The starting design is a 70-residue helical minibinder set against a bacterial molybdenum cofactor carrier, where it lies across a surface made mostly of loops. All structures described here are predictions, and each effect on binding is a computed assessment of the modelled interface, not a measurement.

Target sequence: MALTIVSGGQSGVDRAALDAAMALGLDVVGWCPAHRWAEDGPIPGRYPLRETPSADPAERTRWNVRDSDATLVVAPAAPSGGTALTLEVAHDLGRPRLVVPPDPDRLGEAADWAAHVVPEAGRLNVAGPRESEAPGVYVAARAWLTDLFTRLRQR

Starting binder sequence: EEKEFKEKLRRGQAVYAKFFAEGGTFNKEELAKYDDEELVELLKELKKAWRKEDFEKFFEVLEKIEKKLQ

Structure prediction before any mutation:
């Protein structure tokens, strides 16, 4: 399967998705803000992200949802800020969306959903809170997303 | 000049990557090589300027850091 993972490159869930996908040999793409801005420093060059024209994170969020077949939000608590915008944009564009915590009990649900809504060789946008919004979320999301992508890659 | 801005940004990103681990914590192994409290304070200022998207201040602090690394 040639699944592609889309991410905005921010700390937290965005970074976890990139790291998990790349460690598994999956293709990654995505839009990041101008100047490769993330709260924890410039997004490292190893991530093959393109900059949107503006530094406004909302623009790269809209473009990542637009350019994906479906959007998965990984969030330990109710989405807010940019994560809530991601859900609003997915709704407005009629893109399938799912919100789950990084809970092993929810892995099967997420895998079944993604397999149903993302076509073969499709694009899955992954979003969620920044590390500052949910401390520890990078580690939790990376472990959970590694398991998810492993299941999806094996299909 | 846009070219000069992008080059300063690239240098600043390289300095940032040298002294900070992913997640924004200090790279303690790298910092230990310098044993320089002023460098640590400049790096804190660099991180703060970056987080605020204050690139004018970011480049000002970067220049001070680069002089210490010569």

The site centres on the target loop from His35 to Pro42. In the binder's first helix, Phe5 and Leu9 rest against target His35, while Gln13 hydrogen-bonds to that residue's backbone and touches target Pro42. Binder Tyr16 covers target Asp40, Gly41 and Pro42 and hydrogen-bonds to the Asp40 backbone. In the following loop, binder Glu22 forms a salt bridge with target Arg46 but also lies near the like-charged target Asp19, and the backbone of binder Gly23 hydrogen-bonds to target Asp40.

From the binder's third helix, Trp50 lies against target Trp37, Gly41 and Pro42. It hydrogen-bonds through its own backbone to Trp37 and also bonds to the backbone of target Ala38. Binder Arg51 pairs with target Glu39, binder Glu53 reaches target Trp37 from a loop, and Phe55 in the binder's fourth helix meets target His35. Each variant is compared with its parent, the best design up to that point.

With L9Y, predicted affinity falls sharply. Leu9 in the parent's first helix sits against target His35, whereas the tyrosine variant cannot be placed reliably on the target. A rigid, hydroxyl-bearing ring may be too bulky for a site shared with binder Phe5 and Phe55, although there are no dependable new contacts to confirm this. The starting design remains the parent.

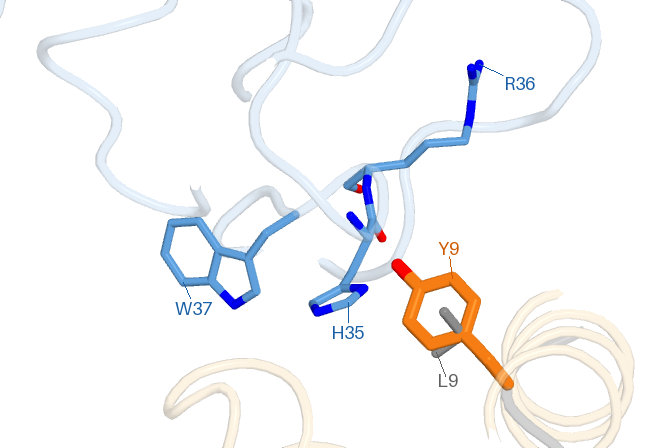
L9Y superimposed on the parent's pose near target His35, Arg36 and Trp37, with the old side chain in gray, the new one in orange and target residues in blue. Dashes in these pictures mark polar contacts in a single prediction; only those that persist from model to model count as bonds in the text.

The double substitution D35N/E53M gives much higher predicted affinity. Binder position 35 lies in a loop and makes no persistent contact as either aspartate or asparagine. At binder position 53, methionine keeps the contact with target Trp37 and extends to target Ala55. The close approach between binder Glu22 and target Asp19 also disappears. A flexible nonpolar chain plausibly suits the Trp37 ring and Ala55 methyl group better than a carboxylate does, but the gain cannot be assigned to either substitution alone. Both are carried forward.

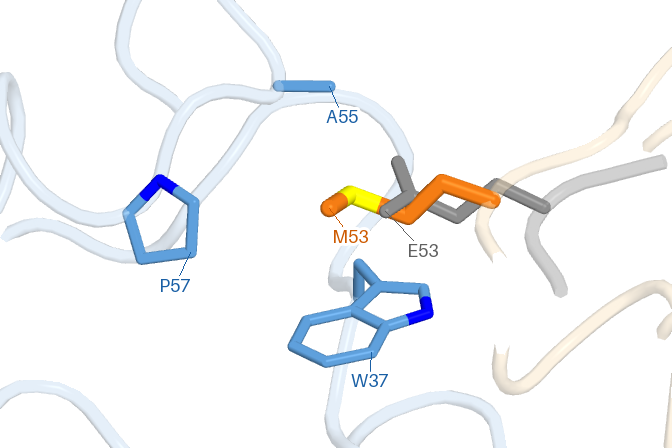
E53M with target Trp37, Ala55 and Pro57.

Predicted affinity is lower for Y16H. In this parent, binder Tyr16 spans target Asp40, Gly41 and Pro42, while histidine reaches only the last two. The smaller, more polar ring probably covers this stretch of loop less well, and tyrosine is retained.

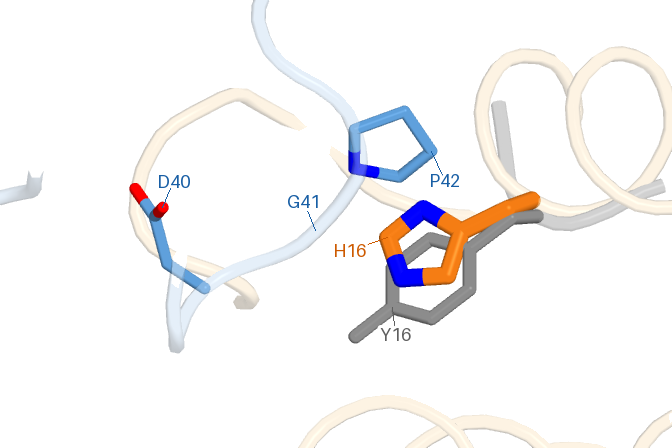
Y16H beside target Asp40, Gly41 and Pro42.

W50F/F55L causes a large fall in predicted affinity. In the parent, Trp50 supplies both packing and hydrogen bonds along the target loop, and Phe55 touches target His35. With both side chains made smaller, the model finds no well-defined binding arrangement. Loss of aromatic surface is a reasonable explanation, though this variant does not separate the two positions. Neither substitution is kept.

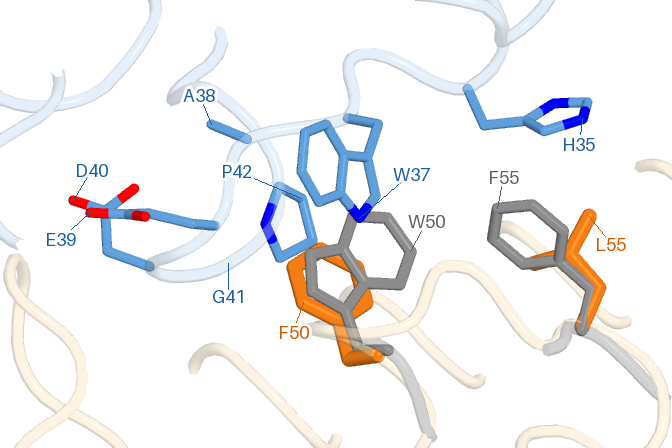
W50F/F55L overlaid on the parent's pose, with target His35 and the segment from Trp37 to Pro42.

With L9M, predicted affinity rises markedly. Binder Met9 contacts target His35 just as leucine does, and binder Phe55 gains a contact with target Trp37. Methionine is unbranched and flexible, so it may fit around the histidine more easily and let neighbouring side chains settle. That reading also agrees with the poor result for the rigid tyrosine, although the change in contacts is modest for so large an effect. This variant becomes the parent.

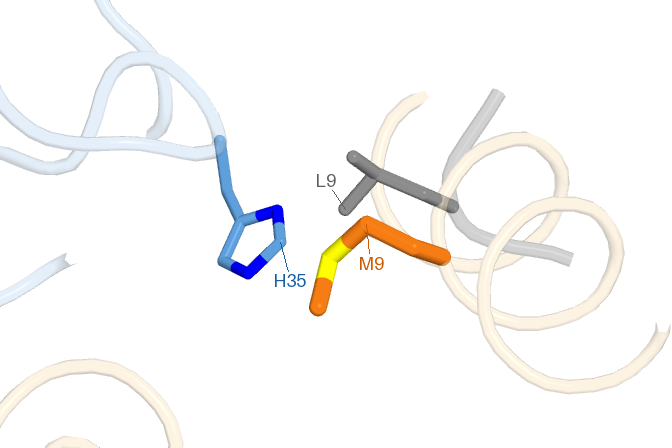
L9M next to target His35.

R51S leaves predicted affinity essentially unchanged. Arg51, in the binder's third helix, lies along target Glu39 and forms a salt bridge with it, whereas serine only grazes target Trp37 and Glu39. Binder Tyr16 also loses its contact with target Asp40, as does binder Met53 with target Ala55. These losses carry no evident cost. The salt bridge may contribute little overall, as is common when charged groups are also well solvated by water. The parent keeps Arg51.

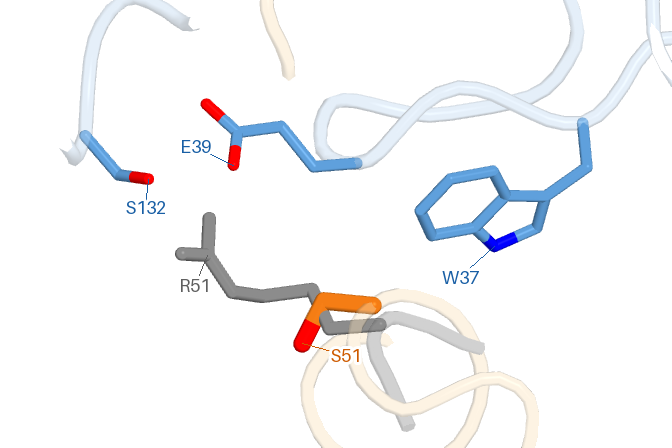
R51S with target Trp37, Glu39 and Ser132.

For W50F alone, predicted affinity is much lower. Binder Phe50 preserves the backbone hydrogen bond to target Trp37 and still touches Trp37, Gly41 and Pro42, but the bond to the target Ala38 backbone is gone. Elsewhere, binder Tyr16 loses target Asp40 and binder Phe55 loses target Trp37, while the backbone of binder Arg51 gains a hydrogen bond to Trp37. Phenylalanine has neither the NH donor nor the breadth of an indole, and both differences may matter. The substitution is damaging even without F55L and is not kept.

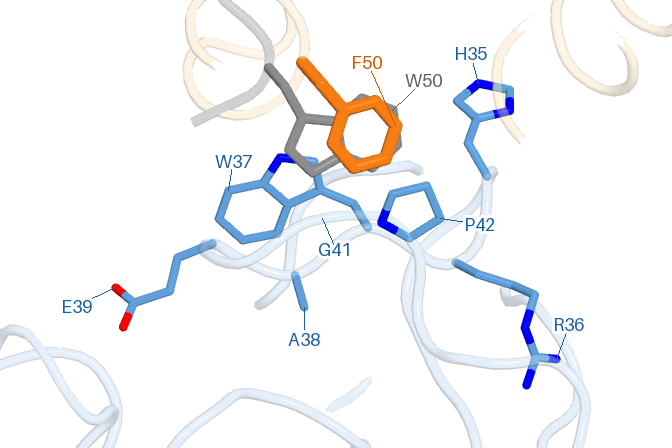
W50F among target loop residues including Trp37, Ala38, Gly41 and Pro42.

M53Y lowers predicted affinity. In the current parent, Met53 reaches from its loop to target Trp37, Ala55 and Pro57, and tyrosine keeps only the first two. Binder Phe55 also loses its contact with target Trp37, and a new hydrogen bond from binder Arg51 to the target Glu39 backbone does not make up the difference. A pliable chain seems to follow this patch better than a flat ring, and Met53 stays.

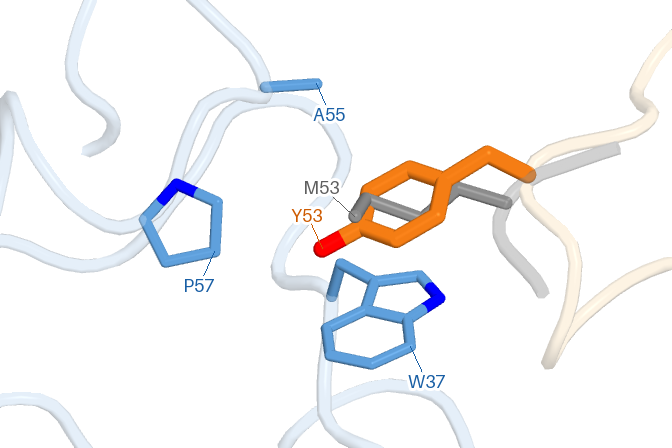
M53Y beside target Trp37, Ala55 and Pro57.

Predicted affinity falls steeply with W50I. The variant has no reliable placement on the target, so its contacts cannot be compared with those of binder Trp50. A short, beta-branched side chain would be unlikely to span target Trp37, Gly41 and Pro42, and it offers no donor for the target Ala38 backbone. Hydrophobic character alone appears insufficient here, and the parent is unchanged.

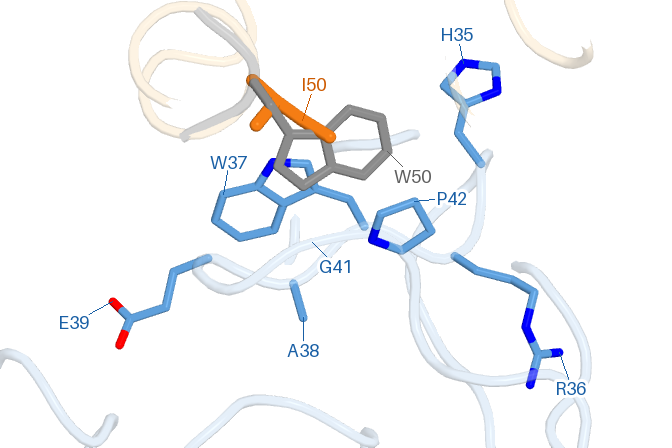
W50I placed on the parent's pose, with target His35 through Glu39, Gly41 and Pro42.

The Y16R/R51N variant has far lower predicted affinity than the parent. It removes both the binder ring that covers target Asp40 to Pro42 and the arginine that pairs with target Glu39, and the resulting complex is too uncertain to interpret. Because serine is tolerated at binder position 51 while histidine is unfavourable at 16, Y16R is the more likely cause, but neither substitution is isolated here. Both are dropped.

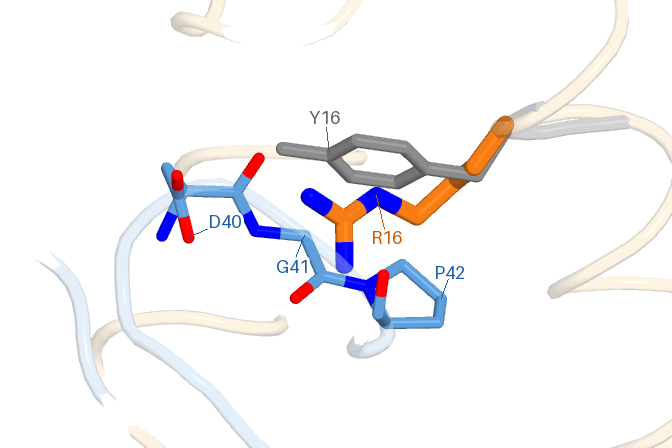
Y16R superimposed on the parent's pose at target Asp40, Gly41 and Pro42.

With F5M, predicted affinity stays about the same. Phe5, early in the binder's first helix, leans on target His35, while methionine makes no consistent contact with the target. Binder Trp50 picks up a contact with His35, and binder Met53 loses target Ala55. Phe5 thus appears peripheral, perhaps because other binder residues also cover the histidine. The substitution is not carried forward.

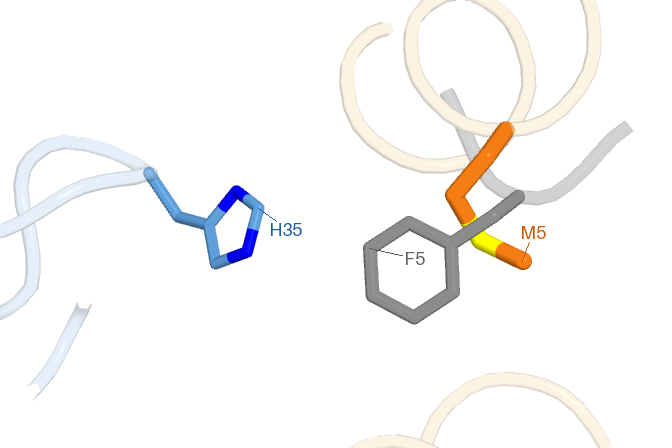
F5M near target His35.

Y16R/M53H brings a large drop in predicted affinity. Binder Arg16 touches only target Pro42, giving up the tyrosine's contacts with Asp40 and Gly41, and it forms no salt bridge with Asp40 despite the opposite charge. Binder His53 retains the methionine's contacts with target Trp37, Ala55 and Pro57 and adds a hydrogen bond to the Ala55 backbone. The lost contacts point toward position 16, although placing a polar histidine on a nonpolar patch could also be costly. The parent is retained.

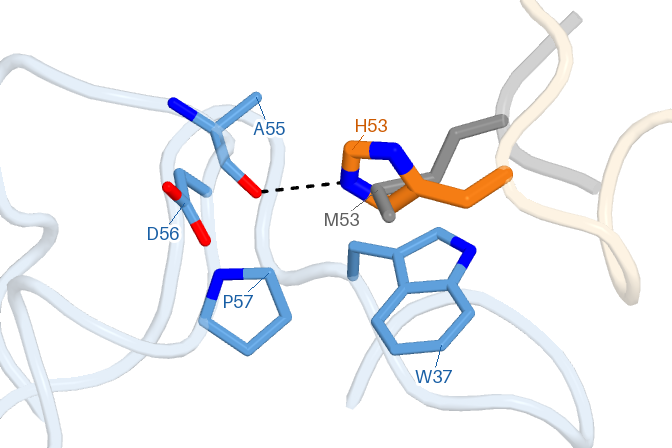
M53H with target Trp37, Ala55, Asp56 and Pro57.

V15I makes no appreciable difference to predicted affinity. This position in the binder's first helix does not engage the target in a sustained way with either side chain, so the extra carbon presumably adds nothing to the interface. Valine remains.

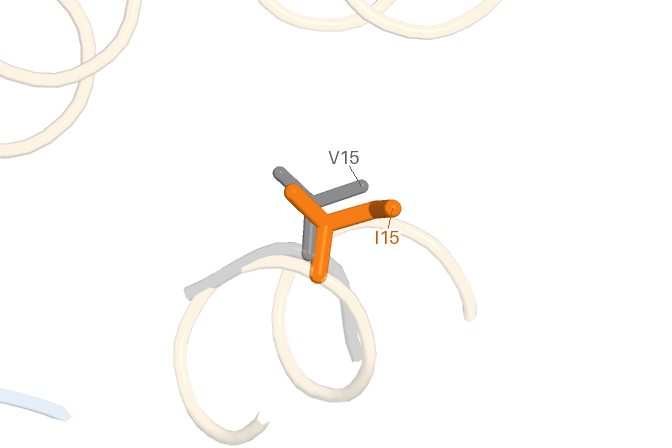
V15I in the binder, with no target residue near enough to be shown.

Predicted affinity is far lower with W50Y, and the model no longer settles on a dependable binding geometry. Tyrosine is aromatic and can donate a hydrogen bond, but its ring is smaller than an indole and its donor lies in a different place. Together with the phenylalanine and isoleucine results, this suggests that binder position 50 needs tryptophan's particular shape to cover target Trp37, Gly41 and Pro42 while bonding to Ala38. Trp50 is kept.

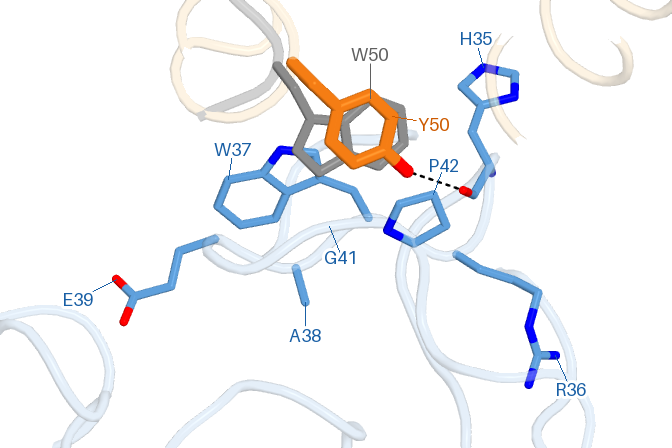
W50Y among target residues including His35, Trp37, Ala38, Gly41 and Pro42.

For Y16F, predicted affinity is comparable to the parent's. Binder Phe16 covers target Asp40, Gly41 and Pro42 just as tyrosine does. The hydroxyl therefore seems dispensable, while the six-membered ring, which histidine and arginine lack, is probably the useful feature. Glycine has no side chain and leaves the target backbone open to such a flat surface. The parent keeps Tyr16.

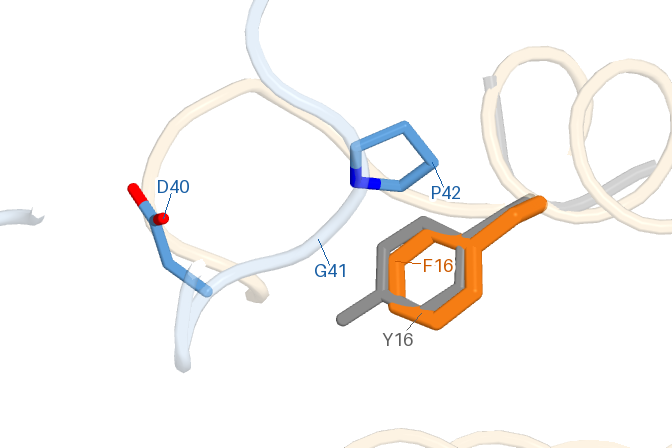
Y16F against target Asp40, Gly41 and Pro42.

E2S raises predicted affinity. Neither glutamate nor serine at this position near the binder's N terminus holds a lasting contact with the target, but the neighbouring binder Glu1 gains a hydrogen bond to target His35. The effect appears to be indirect, possibly through a change in local conformation or charge that lets the terminus approach the histidine. The variant becomes the parent.

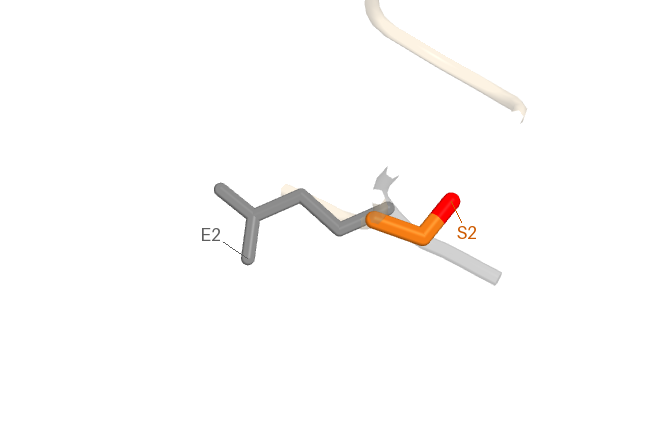
E2S in the binder, with no target residue within drawing range.

With E22I, predicted affinity falls. Binder Glu22 lies against target Pro44 and forms a salt bridge with target Arg46. Isoleucine maintains the proline contact but cannot pair with the arginine, which suggests that the charge is useful at this loop position and that nonpolar contact does not replace it. Glu22 is retained.

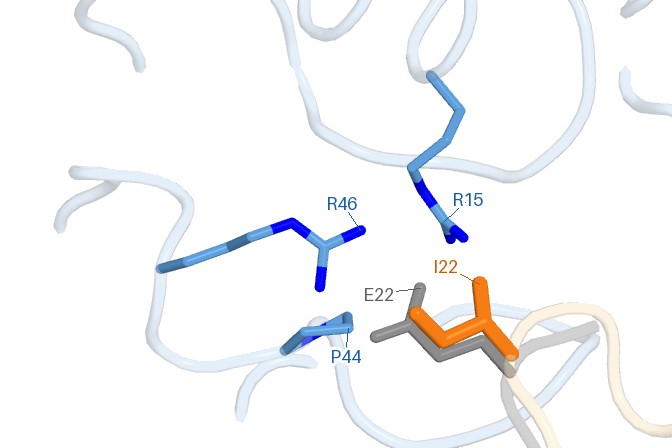
E22I with target Arg15, Pro44 and Arg46.

The best design of the series carries E2S/L9M/D35N/E53M. Its predicted affinity is much higher than that of the starting design, and its interface is modelled with confidence.

Final binder sequence: ESKEFKEKMRRGQAVYAKFFAEGGTFNKEELAKYNDEELVELLKELKKAWRKMDFEKFFEVLEKIEKKLQ

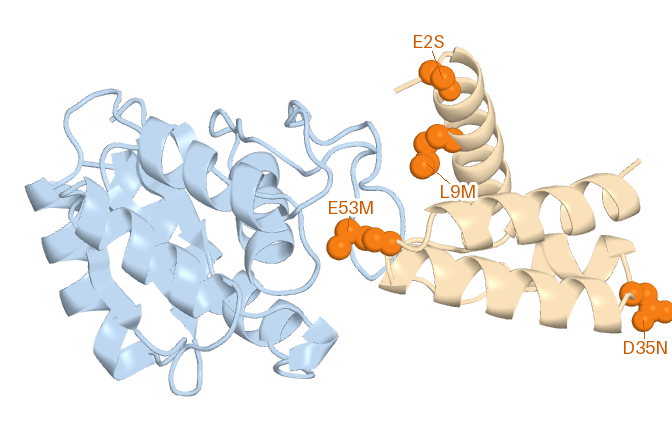
The final complex, with the target in pale blue, the binder in pale orange and the side chains changed by E2S/L9M/D35N/E53M as orange spheres.

In this complex, target His35 is surrounded by binder Phe5, Met9 and Phe55, with hydrogen bonds from binder Glu1 and Gln13. Binder Tyr16 and Trp50 share target Gly41 and Pro42, and binder Met53 covers target Trp37, Ala55 and Pro57. Binder Glu22 and Arg51 keep their salt bridges, and Arg51 also hydrogen-bonds to target Ser132.

Overall, the predictions favor a binder that covers the target's His35 to Pro42 loop with closely fitted aromatic and flexible nonpolar side chains. The strongest preference is for tryptophan at binder position 50, where phenylalanine, tyrosine and isoleucine are all heavily penalised. Position 16 favors tyrosine or phenylalanine over histidine, and both variants containing arginine there fare poorly. Methionine is preferred at position 9, where tyrosine should be avoided. It also does better than tyrosine at position 53, although its advantage over glutamate is seen only together with D35N. Around this core, the predictions favor glutamate at binder position 22 facing target Arg46, and serine over glutamate at position 2. Binder positions 5, 15 and 51 tolerate the single substitutions tested and appear to leave the most freedom.